A protein surface that mixes oily side chains with amides and acids poses an awkward problem: a binder has to cover the oily parts without stranding polar groups away from water. The largely helical site on this antibiotic biosynthesis monooxygenase from Leucothrix is such a surface, and our binder is a nanobody.

Target: MLIVEFEIKPDYADQFATLVQAQADNSLKLEPDCHFFMVERREDANNKFVLSEVYTHAKAFQEHLASAHFLDFDNNIADWVIEKNVRSIE

Starting nanobody: QVQLQESGGGLVQAGGSLRLSCAASGITFSDAFLAWYRQTPGKQRERIAIITDSGRTNYVDSVKGRFTISRDDAKNTMYLQMNSLIPEDTAVYYCNLNAWLDGRLVNFWGRGTQVTVSS

Structure prediction before any mutation:
Amino acid sequence: MLIVEFEIKPDYADQFATLVQAQADNSLKLEPDCHFFMVERREDANNKFVLSEVYTHAKAFQEHLASAHFLDFDNNIADWVIEKNVRSIE
Amino acid sequence: QVQLQESGGGLVQAGGSLRLSCAASGITFSDAFLAWYRQTPGKQRERIAIITDSGRTNYVDSVKGRFTISRDDAKNTMYLQMNSLIPEDTAVYYCNLNAWLDGRLVNFWGRGTQVTVSS
């Protein structure tokens, strides 16, 4: 399982919530090796998001990052991101 | 030590072409995904082209049909062919190598090469 944590500039947090949910939906629809993708907006900080993602293997996540729909998402949100962290658990 | 070295940047007239190269040392491309980014002052780096280890490519709309990313793993070198250049393509271009090392996804970056497109 991969955990992706975002801290977003507060003025863009609502827009990010919309785009990151669309990204999650696109990954589940378009990537056969994406098995789970859940977006949680933190209750204690509305500009912080936690994504829980499950892929077949490490390369499948790397292929997710190379996909056309992710490329569009990533470039659209790049200027809004204060911090992004990716870590593996399990 | 991993090092990425871009070359091929410079000044070119609008409508012209350039070919950027990125040579790697200290790591082989083999399983790595490769990308070109560009950056204008005051903005974040933008990923404009990516090529997977199997040769599959993706581009942002602003460069599709004009730019072509390629890789030559035997020479440990990646390329960006840039055709039909416009002034909006003026930027510092960076090569990027993305690989799994010890369970972590790691990015390596070149130093960047300036591309300037004059009208």

All structures here are computed, and each mutation's effect is inferred from a model's assessment of the interface, not measured. Numbering runs sequentially along each chain, without an antibody scheme. Mutations are always in the nanobody, and each variant is built on and compared with the incumbent, the best design so far.

## D31E and R56Q

The model reports unaltered binding for D31E in CDR1 with R56Q in CDR2. D31 only grazes the target's Q62, and R56 its E63. Neither replacement makes a steady contact, so there seems to be little at stake.

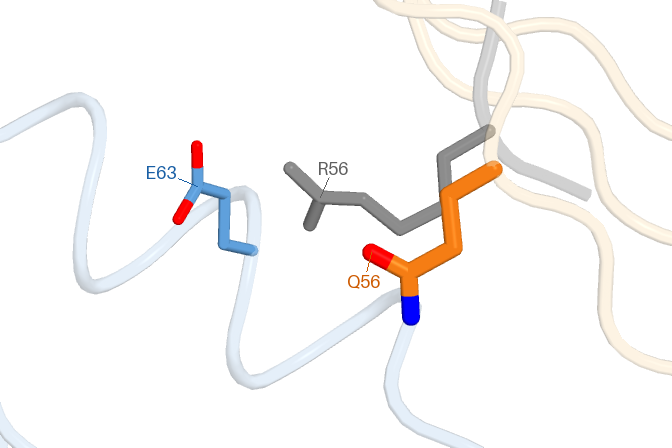
R56Q near the target's E63, with the old side chain gray, the new one orange and target residues blue. In every panel, a dashed line is a polar contact in that particular model; the description keeps to bonds found in a majority of the models.

## D31I, F33Y, A99V and L105F

Consider D31I, F33Y, A99V and L105F together: predicted affinity is sharply lowered. F33 in CDR1 had rested against the target's K59, Q62, E63 and A66, and L105 in CDR3 against F61 and Q62. Added bulk may crowd these contacts, but the model finds no reliable pose to inspect.

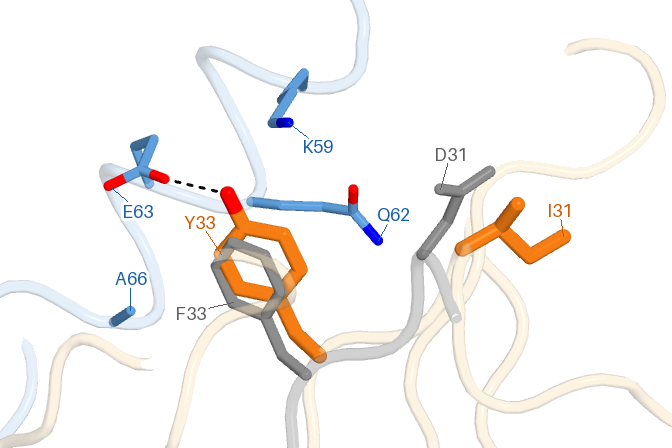
F33Y and D31I with the target's K59, Q62, E63 and A66.

## I50L, Y59R, N98D and L105K

Predicted affinity for the I50L, Y59R, N98D and L105K variant goes far down, and its placement is uncertain. In the incumbent, I50 touches the target's A66 and N98 hydrogen-bonds to Q62. Putting charges at 98 and at the oily 105 could be costly, though no mutation can be singled out.

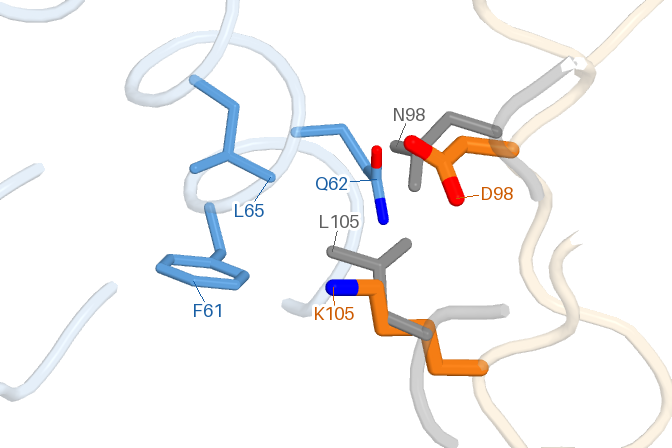
L105K and N98D with the target's F61, Q62 and L65.

## D31G and A99S

With D31G and A99S in place, the binder matches the incumbent in the model. G31 gives up a marginal contact with the target's Q62, which S99 brushes just as alanine did. Framework R47 picks up the target's F70, to no evident benefit.

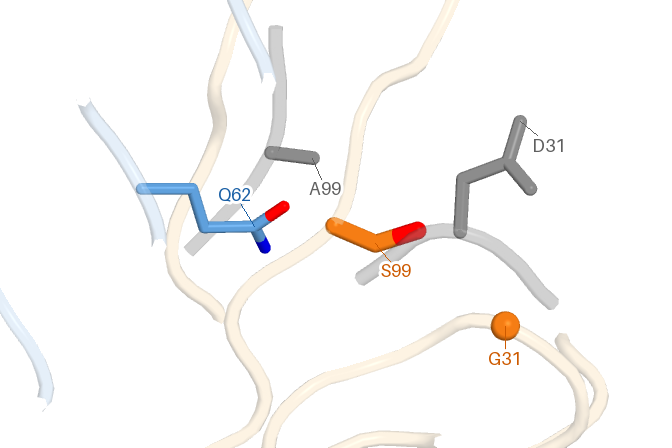
A99S and D31G near the target's Q62.

## W100V and L105S

W100V with L105S, both in CDR3, seems to diminish predicted affinity. V100 keeps tryptophan's contact with the target's A58 and adds Q62, but S105 loses leucine's hold on F61 and Q62. The lost hydrophobic surface probably outweighs a new salt bridge from R47 to the target's D74.

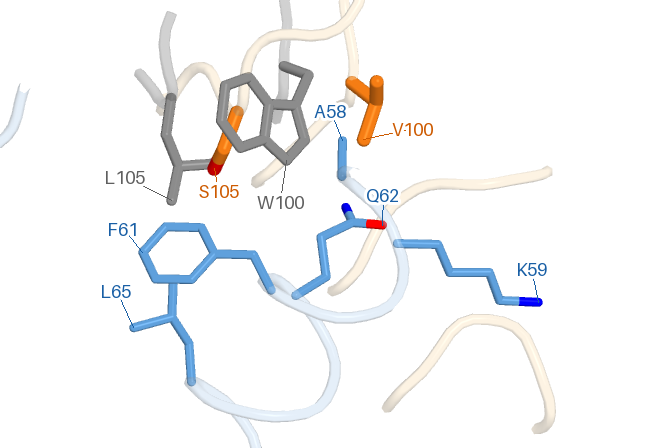
W100V and L105S with the target's A58, K59, F61, Q62 and L65.

## F33L and S54G

Owing to F33L and S54G, the modelled complex strengthens, and this becomes the incumbent. Phenylalanine spanned the target's K59, Q62, E63 and A66; leucine settles against Q62 and L65, a natural hydrophobic partner. Position 54 makes no steady contact either way, though glycine could loosen CDR2.

The pose also shifts. N98 loses its hydrogen bonds to the target's Q62, which now meets T52 and the backbone of D31. R47 trades a hydrogen bond to the target's L65 backbone for a salt bridge with D74.

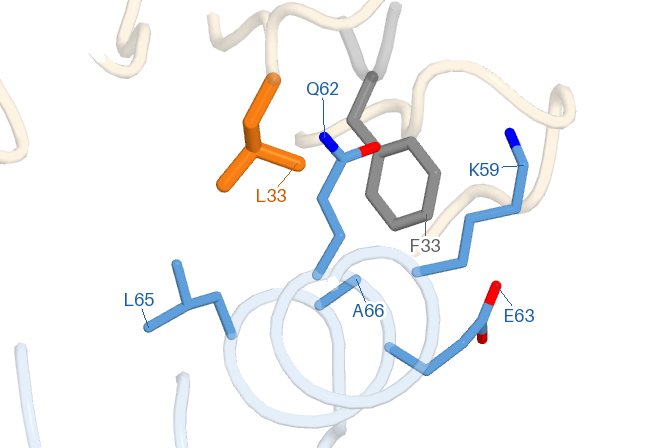
F33L with the target's K59, Q62, E63, L65 and A66.

## N98E

For N98E in CDR3, the model reports improved binding, so it is carried forward. Both side chains merely skim the target's L65, which explains little. The benefit may be indirect: framework Q44 gains hydrogen bonds to the target's backbone at N75 and D79, and W100 reaches V86.

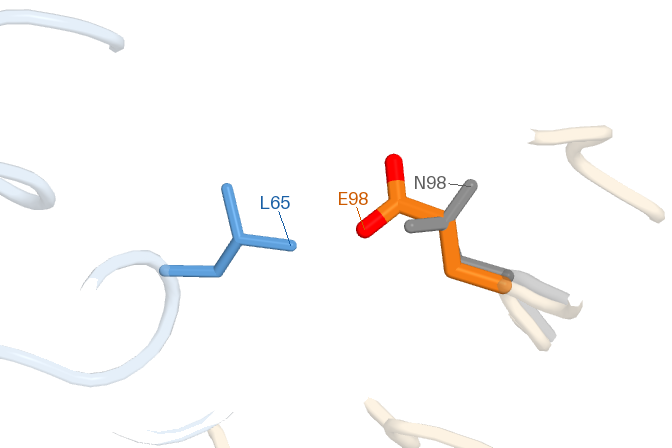
N98E beside the target's L65.

## T52S and N58D

Take T52S and N58D in CDR2: predicted affinity is greatly lowered. S52 still touches the target's Q62 and adds a hydrogen bond to E63, while D58 bonds to the backbone of A68 instead of A66. Aspartate cannot donate a hydrogen bond as asparagine does, which may matter more than the added contacts.

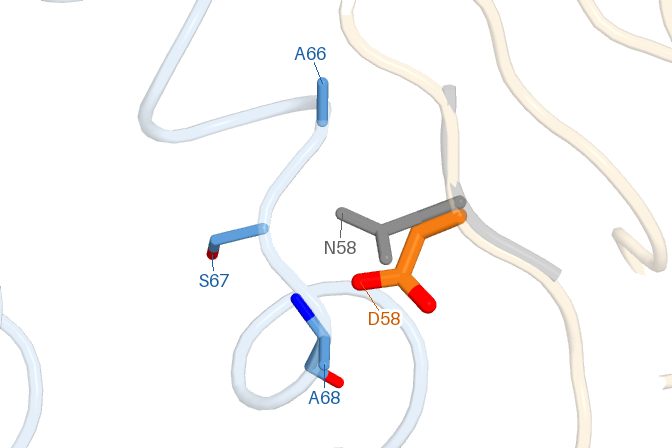
N58D with the target's A66, S67 and A68.

## R56Q

Predicted affinity for R56Q alone stays the same. In the current pose, R56 forms a salt bridge with the target's E63, whereas glutamine only leans against it. The charge pairing appears dispensable, perhaps because water competes for it.

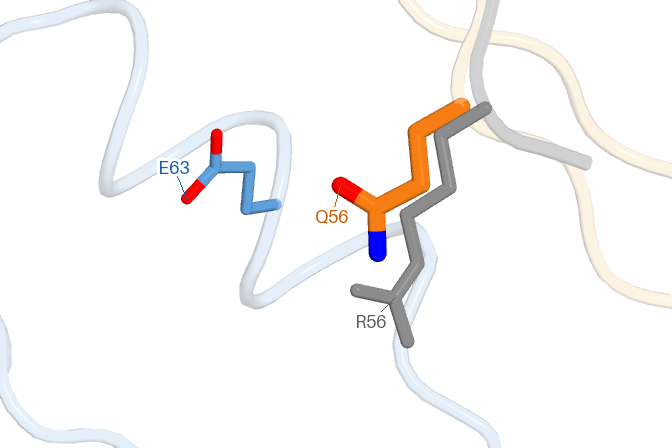
R56Q beside the target's E63.

## F29I

With F29I in place, the binder is predicted to perform like the incumbent. Neither residue at this CDR1 position steadily touches the target, and one hydrophobic side chain apparently serves as well as the other.

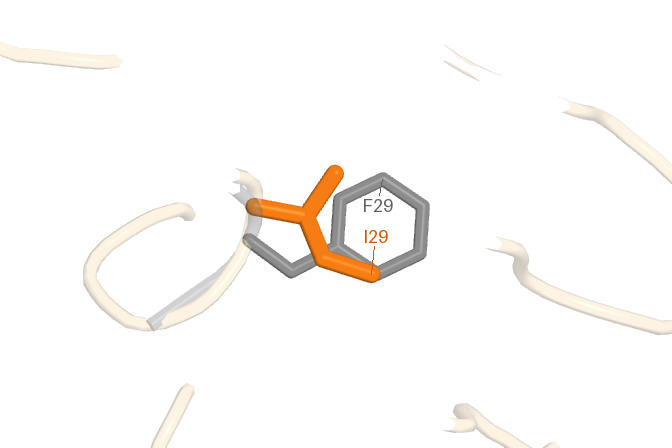
F29I, with no target residue close enough to draw.

## F29I, A32K, L33F and E98Y

Combining F29I, A32K, L33F and E98Y seems to diminish predicted affinity severely, leaving no trustworthy pose. F29I was harmless alone, so suspicion falls on the others. They put a charge where A32 grazed the target's Q62, and rings at two positions beside its L65.

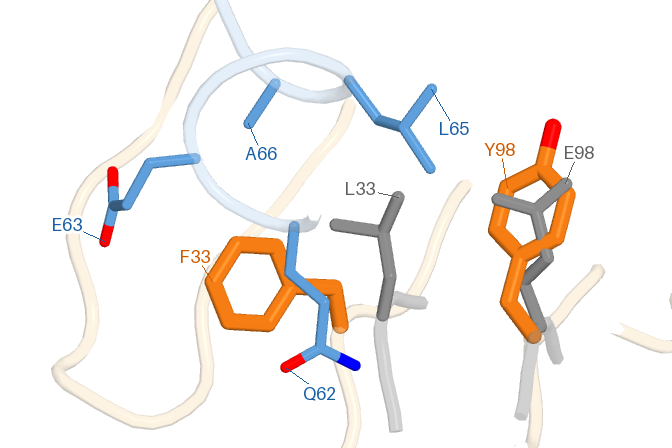
L33F and E98Y with the target's Q62, E63, L65 and A66.

## D31E

After D31E, the modelled complex holds as before. Position 31 hydrogen-bonds to the target's Q62 through its backbone, which a longer side chain leaves available. Q44 loses its bonds to the target's N75 and D79 without apparent cost, suggesting they are not essential.

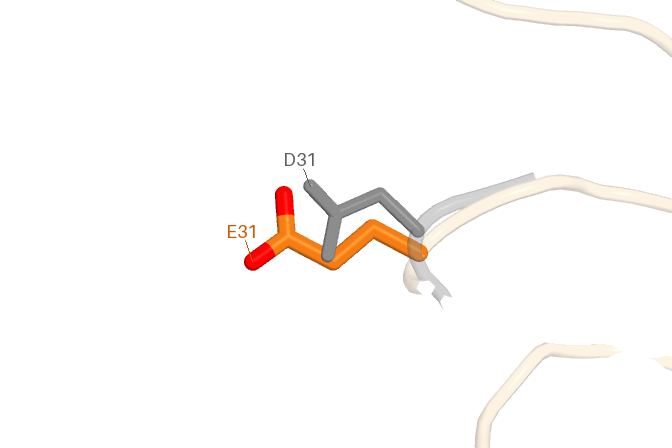
D31E, with no target residue close enough to draw.

## D31E, R56Q, A99I and G103S

The model reports improved binding for D31E, R56Q, A99I and G103S, making this the incumbent. E31 keeps the backbone bond to the target's Q62, and Q56 touches E63 without the salt bridge. In CDR3, position 99 still has no steady contact, and S103 retains glycine's backbone pairing with the target's S88.

These contacts do not explain the gain. The first two mutations were neutral individually, so I99 or S103 might be steadying the loop, but neither is tested alone.

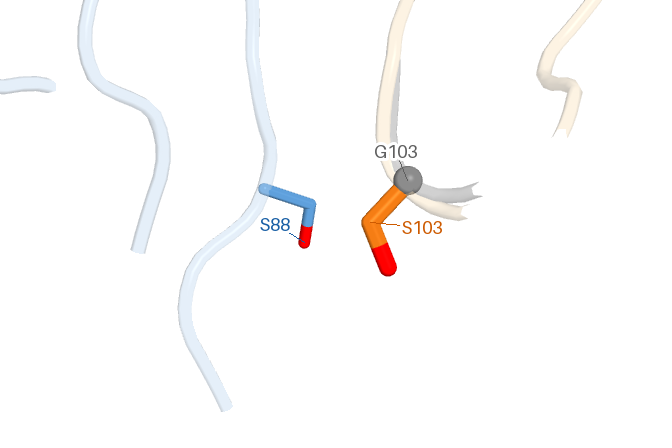
G103S beside the target's S88.

## L33W, I50N, N58V and R104Q

Consider L33W, I50N, N58V and R104Q: predicted affinity is lowered drastically, and no dependable pose emerges. R104Q removes a positive charge near the target's R87, which sounds helpful. But W33 is bulky, N50 replaces a hydrophobic contact with the target's A66, and valine's side chain cannot hydrogen-bond to that residue's backbone. Any of these could contribute.

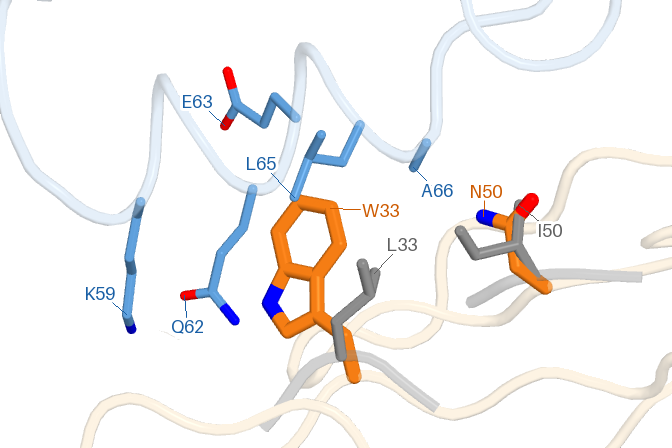
L33W and I50N with the target's K59, Q62, E63, L65 and A66.

## E31P and N58R

Predicted affinity for the E31P and N58R variant drops steeply. Both hydrogen bonds survive, to the target's Q62 and A66, and R58 adds contacts with S67, A68 and L71. The contacts offer no clear cause; proline may strain CDR1, or arginine may fit poorly.

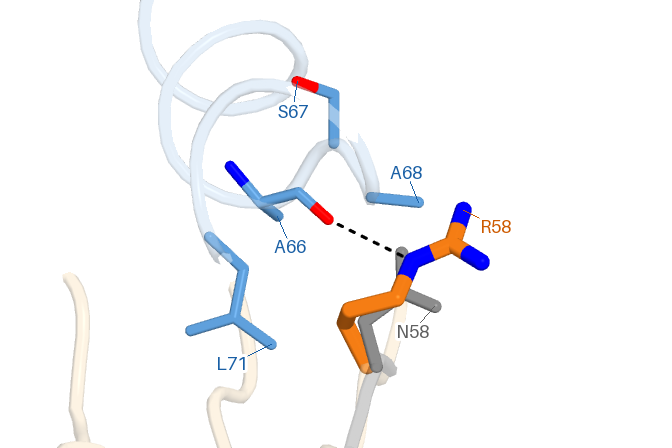
N58R with the target's A66, S67, A68 and L71.

## L33Y

With L33Y in place, the binder falls far short of the incumbent in the model. Tyrosine keeps the target's Q62 but leaves L65 for E63 and A66, much as phenylalanine sat at the start. The backbones of E31 and D53 both lose hydrogen bonds to Q62, suggesting that a ring here disturbs its neighbours' fit.

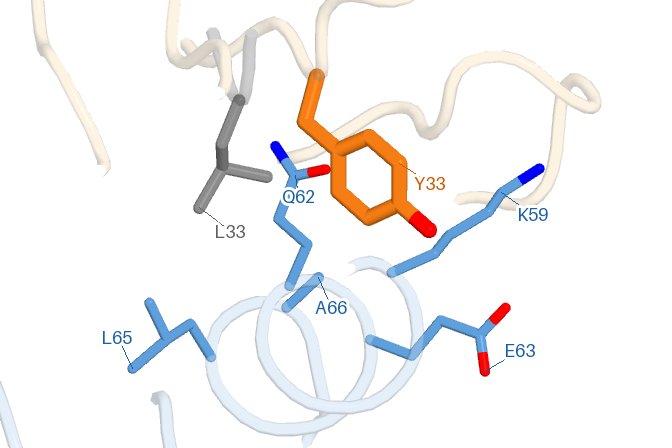
L33Y with the target's K59, Q62, E63, L65 and A66.

## What the target wants

The best design carries D31E, F33L, S54G, R56Q, N98E, A99I and G103S. It is predicted to bind far better than the start, with a confidently modelled interface.

Final nanobody: QVQLQESGGGLVQAGGSLRLSCAASGITFSEALLAWYRQTPGKQRERIAIITDGGQTNYVDSVKGRFTISRDDAKNTMYLQMNSLIPEDTAVYYCNLEIWLDSRLVNFWGRGTQVTVSS

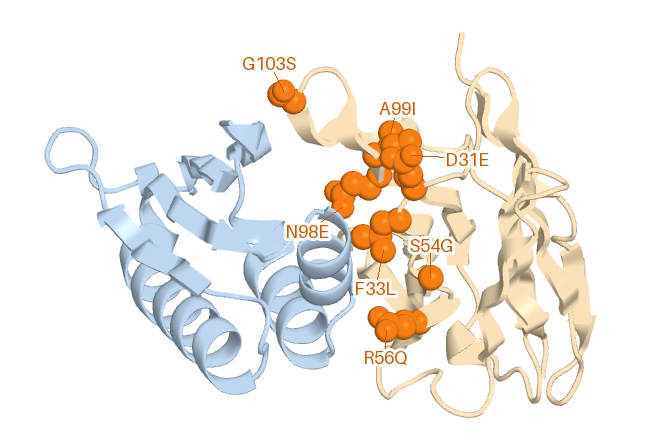
The final complex, with the target pale blue, the binder pale orange and side chains that differ from the start as orange spheres.

The predictions favor a close fit around the target's Q62, L65 and A66. Leucine at binder position 33 has the clearest support, with T52 and the backbones of 31 and 53 also meeting Q62. Hydrophobic I50 and the amide of N58 engage A66, while framework R47 pairs with the target's D74 and joins V60 against L71.

In CDR3, the model prefers glutamate to asparagine at 98. W100 spreads its large ring over the target's L2, F61 and V86 through S88, while the backbones of S103 and L105 pair with that strand at S88 and V86.

The predictions tolerate isoleucine at 29, either acid at 31 and glutamine at 56. They argue against aromatics at 33 and, less firmly because those mutations came in groups, against replacing N58 or stripping hydrophobic bulk from 50, 100 and 105.